Changing a minibinder against a PIN domain protein

The target, a PIN domain-containing protein from the TACK group: MRLEEKLQTVVDTNFIIAIIFRDHEKHEEALKEWEIIEKAYLPLISLSELSYFLIKNGVNLEVVNEVISDPKIEIVPNTIEDVRFALANKEKIKGYDDFNDFLILSTAKRLDLPLLTFDKKLKMKS

The starting binder, of 63 residues: MIIPYTEEDLAAERRVREELRRRHGPRARISSLMVLSAVVEGRGMSDEEIIRMLEERRRRLLQ

In silico complex, binder last:
């Protein structure tokens, strides 16, 4: 993990899931990174993805409030610029998750911050 | 298999977070996600035991 010592980073839905579910294969690695991070920027679209995951798995949606209230987390609204960035990469978009990946990547680029993710597809786009 | 969070887990998280804030002061930055994960790991433990587990886990993770 090239970004282990970064104090500020953009994180995605997969990273948050790894923290909050102990049986996730990356749970321990995610907790270790979380201890080091001082500020994590979470794109708003990632909260929506988290909510979908929780609903699909029958998990109490109140968990979303735990994410919102964490003092390390700042929610970053998606912008028209993020959408335009995704559209500029339309040849690489095969489904909705690819579109969201470009929104997340655009957020990291415009904040000039690293992106911390366990998602190989998102990492490859960066 | 996803272990769902219960109302008891969420209540325990709130109690532990408030206790940690009381011990460390109103400016303490207590990560709700760190507490929540510890509460699930420590189901059946007392709030004090969960707090000790959080402290032990933090030391282990920062090694």
């Amino acid at each position: 993990m090239r970004l282990e010592e970064k104090l500020q980073t953009v994180v995605d839905t997969n990273f948050i899931i790894a923290i909050i579910f102990r049986d996730h294969e990356k749970h321990e690695e995610a907790l270790k990174e979380w201890e080091i991070i001082e500020k994590a920027y979470l794109p708003l679209i990632s909260l929506s993805e988290l909510s979908y995951f929780l609903i699909k798995n029958g998990v109490n949606l109140e968990v979303v409030n735990e994410v919102i209230s964490d003092p390390k987390i700042e929610i970053v609204p998606n912008t028209i610029e993020d959408v335009r960035f995704a559209l500029a990469n339309k040849e690489k978009i095969k489904g909705y998750d690819d579109f969201n990946d470009f929104l997340i990547l655009s957020t990291a680029k415009r904040l000039d911050l690293p992106l911390l993710t366990f998602d190989k597809k998102l990492k490859m786009k960066s | 298999m996803i272990i769902p969070y219960t109302e008891e887990d969420l209540a325990a998280e709130r109690r532990v977070r408030e206790e940690l804030r009381r011990r460390h002061g109103p400016r303490a930055r207590i990560s709700s996600l760190m507490v929540l994960s510890a509460v699930v790991e420590g189901r059946g433990m007392s709030d004090e035991e969960i707090i000790r587990m959080l402290e032990e886990r933090r030391r282990r993770l920062l090694q």

The site was largely helical. Target I19, I20, F21 and V63 offered nonpolar surface beside the acidic E62, E66 and D70, and these met the binder's opening loop, first helix and central loop. Target E28, L31, K32 and E35 faced the binder's third helix.

All structures and binding outcomes here were computed, not measured. Each variant was built on the best design up to that point, called the template, and compared with it.

Variant 1. R60L replaced a third-helix arginine that formed a salt bridge with target E28. Introduced into this binder, it was predicted to be a large setback for binding. The complex could no longer be placed reliably. Leucine cannot pair with a carboxylate, so the lost bridge was a likely cause.

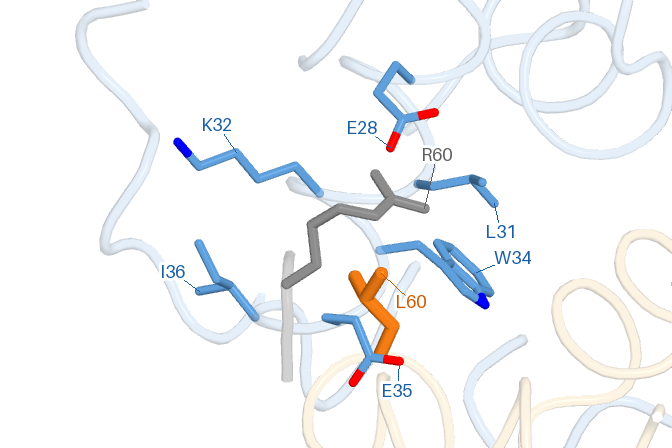
R60L overlaid on the earlier pose near target E28, with the old side chain gray, the new one orange and target residues blue. The close-ups each come from a single predicted structure, whose polar contacts are dashed; the discussion ignores those that don't recur across predictions.

Variant 2. R17E+I30V+L61M+L62Y changed binder L61, which rested against target L31, K32 and E35, and three residues that only grazed target E66, P71 and E35, respectively. Predicted binding deteriorated sharply versus the template. No dependable pose emerged, so the contacts could not show which change mattered.

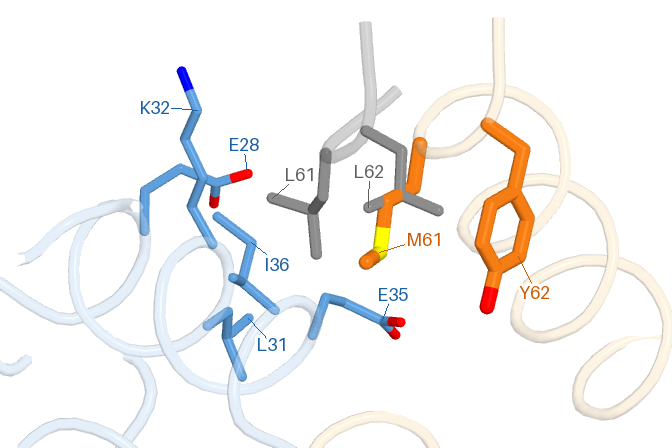
L61M and L62Y overlaid on the earlier pose, with target L31, K32 and E35.

Variant 3. E7H+E13N+I30V+R58Y touched several regions. Binder E7 had hydrogen-bonded to target N60, E13 lay against the like-charged target E66, I30 brushed target P71, and R58 formed a salt bridge with target E35. My read of the prediction was a probable large loss in affinity. The binding mode became uncertain, perhaps because two polar anchors were replaced at once.

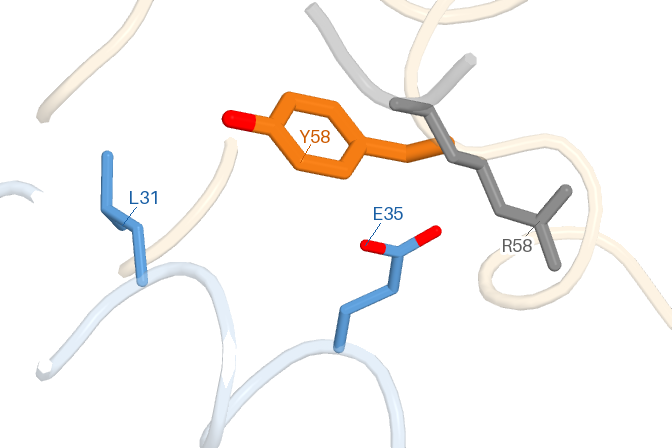
R58Y beside target L31 and E35.

Variant 4. M1H+Y5L+R17N+L36K included binder Y5, which lay on target I20, F21 and V63 and hydrogen-bonded to the I20 backbone. Binder L36 leaned on target E66, while M1 and R17 just reached target D23 and E66. Adding these changes was expected to make binding much weaker. No trustworthy pose remained. Leucine lacks tyrosine's ring and hydroxyl, a plausible cost, though Y5L was not tested alone.

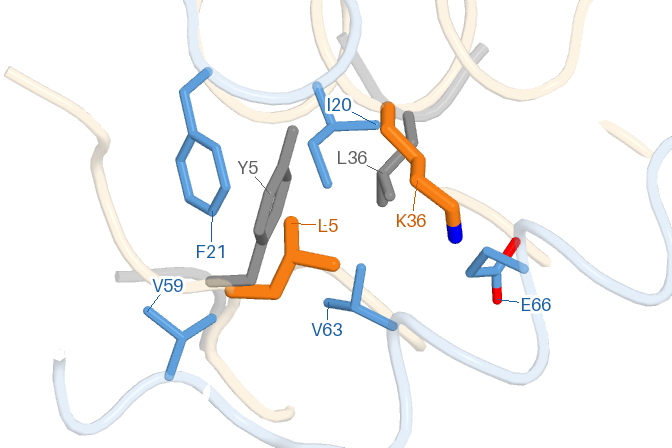
Y5L and L36K overlaid on the earlier pose, with target I20, F21, V63 and E66.

Variant 5. R58H changed only the third-helix arginine that lay along target E35 and paired with its charge. In this binder, it was a major setback for predicted binding. Histidine made no lasting contact, and binder R57, R60 and L61 also lost contacts with target L31 and E28. Shorter and mostly uncharged, it probably could not hold this helix against the target.

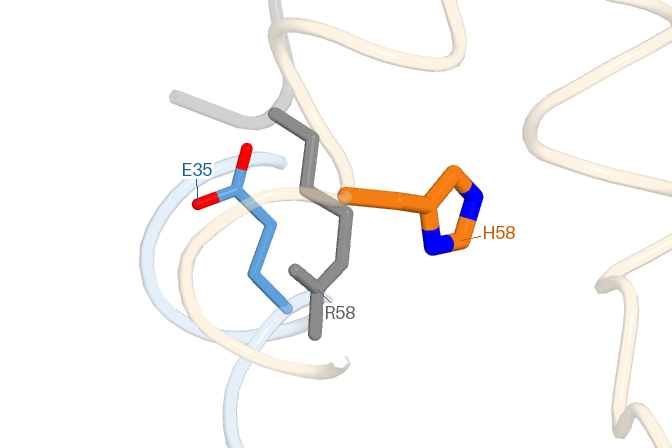
R58H near target E35.

Variant 6. I2M+E13Q+I30V+R57M altered binder I2, nestled against target F21, F53 and N57, along with E13 by target E66, I30 near target P71, and R57 on target L31. Modelled binding deteriorated versus the template. Binder M2 kept those neighbors and added a backbone hydrogen bond to target D23, and Q13 hydrogen-bonded to target E66. However, M57 lost contact and the central loop packed less fully, which may have outweighed the gains.

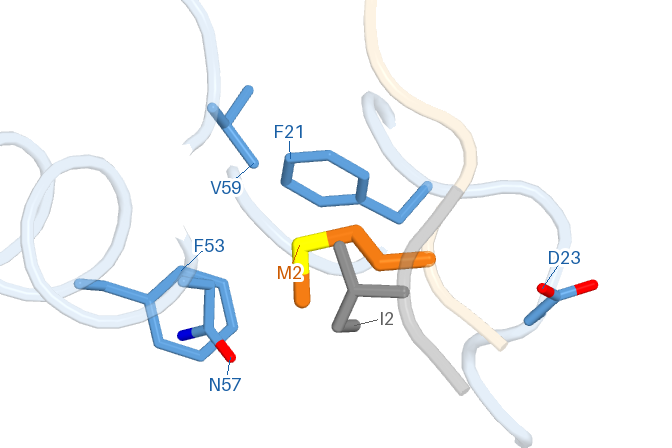
I2M among target F21, D23, F53 and N57.

Variant 7. I3A+L10M+S32R+R57Y changed binder I3, at the fringe of target F21 and D23, L10 on target N60, E62 and E66, and R57 on target L31. Binder S32 had hydrogen-bonded to the target E66 backbone and to D70. The prediction read as a probable steep drop in affinity. Binder R32 gained a salt bridge with target E66, but Y57 lost contact and R60 parted from target E28. Weakened third-helix contacts may have cost more than the new bridge supplied.

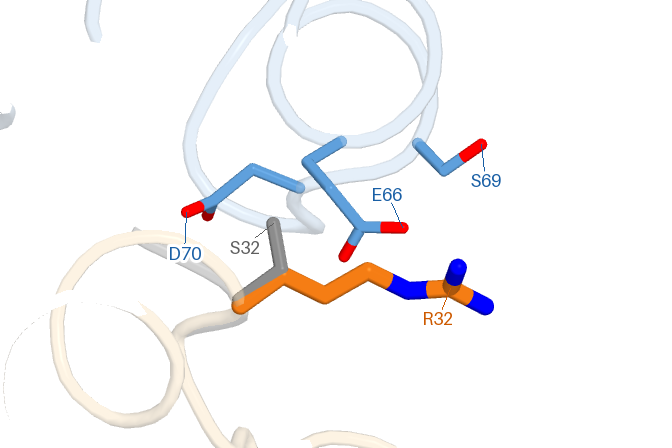
S32R with target E66, S69 and D70.

Variant 8. S32T added a methyl group to the central-loop serine that hydrogen-bonded to target E66 and D70. The change was expected to make binding tighter. Threonine kept both bonds and also packed against target E66, S69 and D70. It probably filled spare room while preserving the useful hydroxyl. This variant became the template.

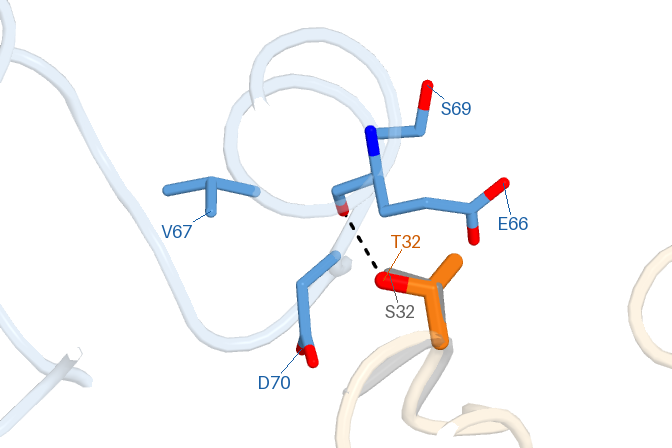
S32T with target E66, V67, S69 and D70.

Variant 9. L36I+R57Q+R58K+L61V changed binder L36, on target E66, and three third-helix residues that together covered target L31, K32 and E35. Introduced together, they were a large setback for predicted binding. None of the three new third-helix side chains held a contact, and I36 only skimmed the target. Even lysine did not keep the bridge to target E35, suggesting that reach and shape mattered alongside charge.

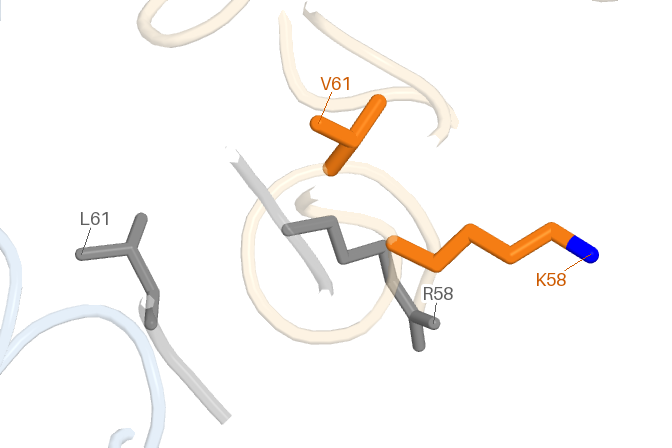
L61V and R58K, with the old binder overlaid on the new pose and no target residue close enough to draw.

Variant 10. Y5W+L10S+E13A+R58Y replaced binder Y5 on target I20, F21 and V63, L10 on target E62 and E66, E13 beside target E66, and R58 on target E35. Computed binding fell far below the template's. The pose was unresolved and no single cause could be separated, although every replacement of binder R58 so far had accompanied a large predicted loss.

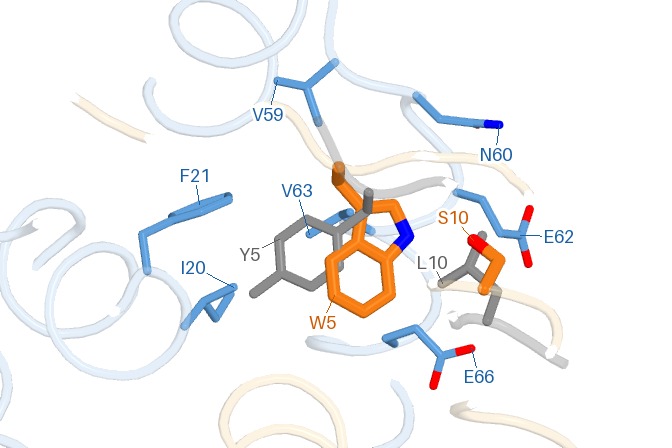
Y5W and L10S with target I20, F21, E62, V63 and E66.

Variant 11. L10E put an acid in place of the first-helix leucine lying on target E62 and E66. My read was a probable large loss in predicted affinity. The glutamate sat close to target E62, and binder Y5 lost its hold on target I20 and F21. Repulsion between the acids probably shifted this end of the binder.

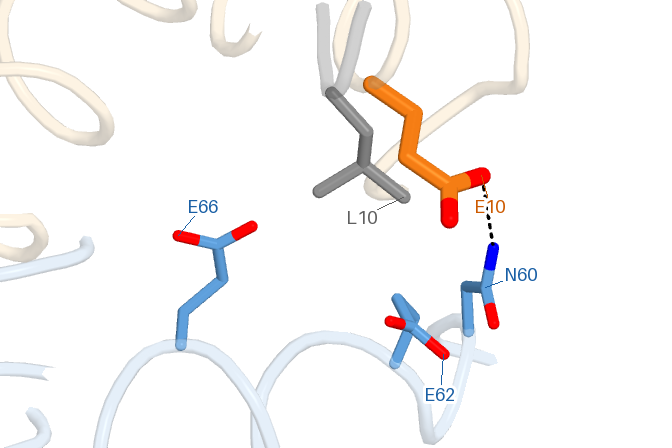
L10E near target N60, E62 and E66.

Variant 12. L10F gave the same position, against target E62 and E66, an aromatic ring. Adding it was predicted to tighten binding. Phenylalanine kept both contacts and reached target N60 and V63, although binder Y5 stopped packing against target I20. A broad, uncharged side chain probably covered more surface without repelling the acids. This became the template.

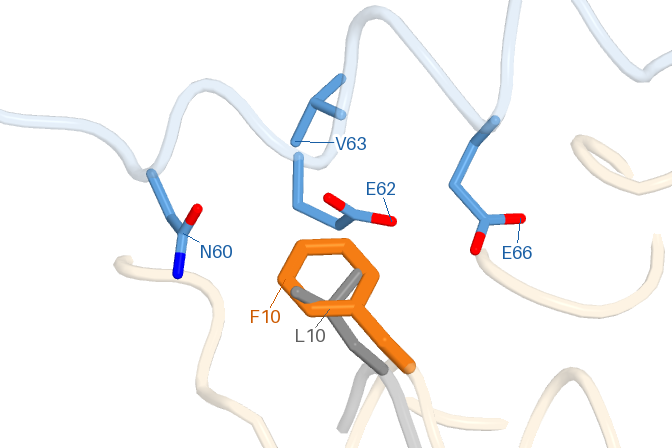
L10F with target N60, E62, V63 and E66.

Variant 13. I2A+F10L+E13Q+S37P shortened binder I2, which lay on target F21, F53 and N57, and reversed the phenylalanine spanning target N60 to E66. It also changed binder E13, beside target E66, and S37, which lightly touched target I19, H27 and L31. The set was an improvement for predicted binding and became the template. Binder A2 lost contact and L10 kept only target E62, but P4 settled on target F21, Q13 hydrogen-bonded to target E66, and P37 packed against target R22 and H27. Charge relief and new packing may both have helped, but no change was isolated, and E13Q had also appeared in the unsuccessful variant 6.

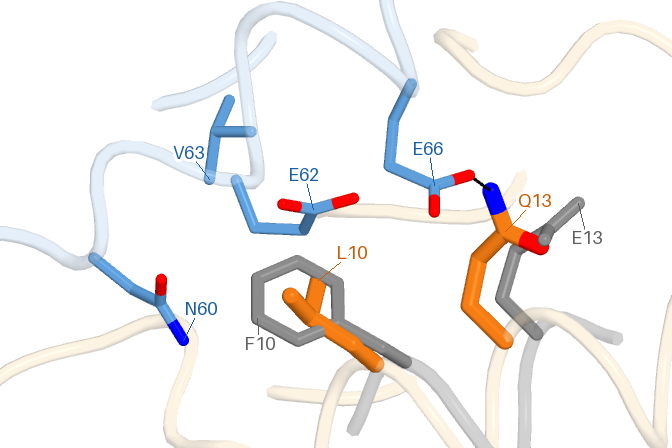
F10L and E13Q with target N60, E62, V63 and E66.

Variant 14. L33K replaced the central-loop leucine enclosed by target I19, W34, V67, D70 and I73. Predicted binding deteriorated severely versus the template. No convincing pose was found. Despite the nearby target D70, burying a charge in this mostly nonpolar pocket was probably too costly.

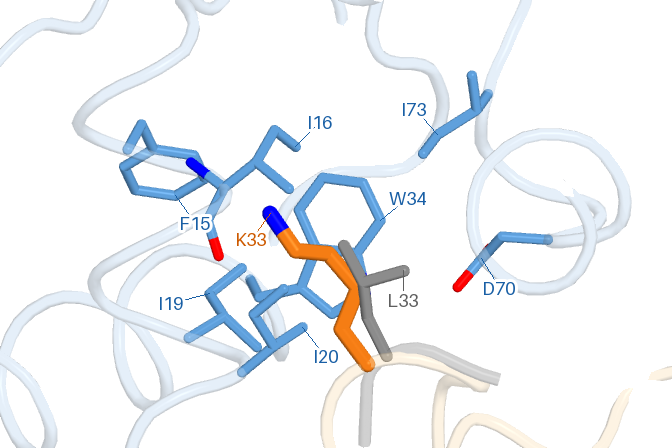
L33K overlaid on the earlier pose, with target I19, W34, D70 and I73.

Variant 15. R60D reversed the charge of the arginine paired with target E28. The prediction pointed to a probable loss in affinity. Aspartate made no stable contact, and binder R57 left target L31. As with leucine earlier, losing the salt bridge was the likely reason.

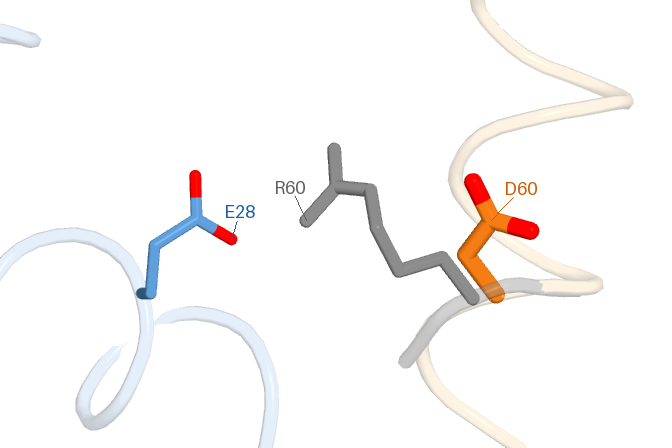
R60D near target E28.

Variant 16. T6D+M34V+P37R+G44N changed binder M34, on target L31, W34 and E35, and P37, on target R22 and H27. Binder T6 had only brushed target N60, and G44 had no regular partner. Adding the set was expected to weaken binding greatly. Binder R37 hydrogen-bonded to the target I20 backbone, but V34 scarcely reached the target and L33 lost much of its pocket. A loosened central loop was a plausible cause, though the changes were not separated.

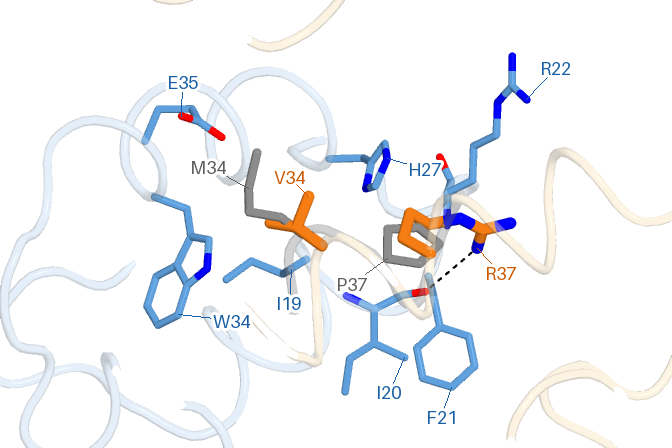
P37R and M34V with target I20, R22, H27, W34 and E35.

The best design was variant 13, carrying I2A+E13Q+S32T+S37P relative to the start. It had a confidently modelled interface and far better predicted binding than the starting binder.

Its sequence: MAIPYTEEDLAAQRRVREELRRRHGPRARISTLMVLPAVVEGRGMSDEEIIRMLEERRRRLLQ

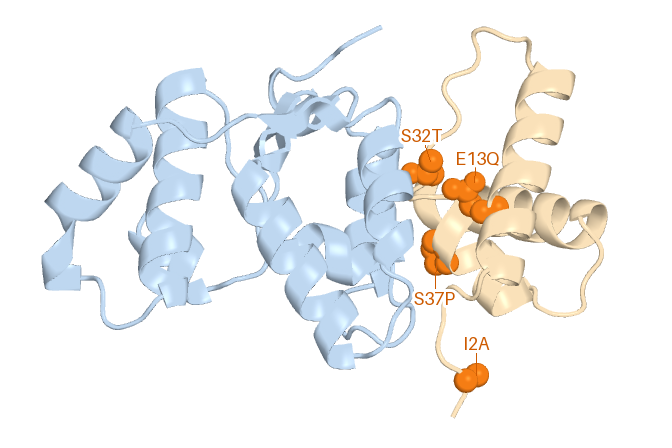
The final complex, with the target pale blue, the binder pale orange and side chains that differ from the start as orange spheres.

For this target, the predictions favored a central loop with leucine at binder position 33, filling the pocket by target I19, W34, V67 and I73, and threonine at 32, bonding and packing beside target E66 and D70. They also favored arginines at binder 58 and 60, facing target E35 and E28, and a hydrophobic residue at 10, against target E62.

Support was less direct for binder Y5 on target I20 and V63, M34, R57 and L61 on target L31, Q13 at target E66, and P37 at target R22 and H27, since these positions changed only in combinations. The predictions argued against burying a charge at 33, placing acids at 10 or 60, and giving up either third-helix salt bridge.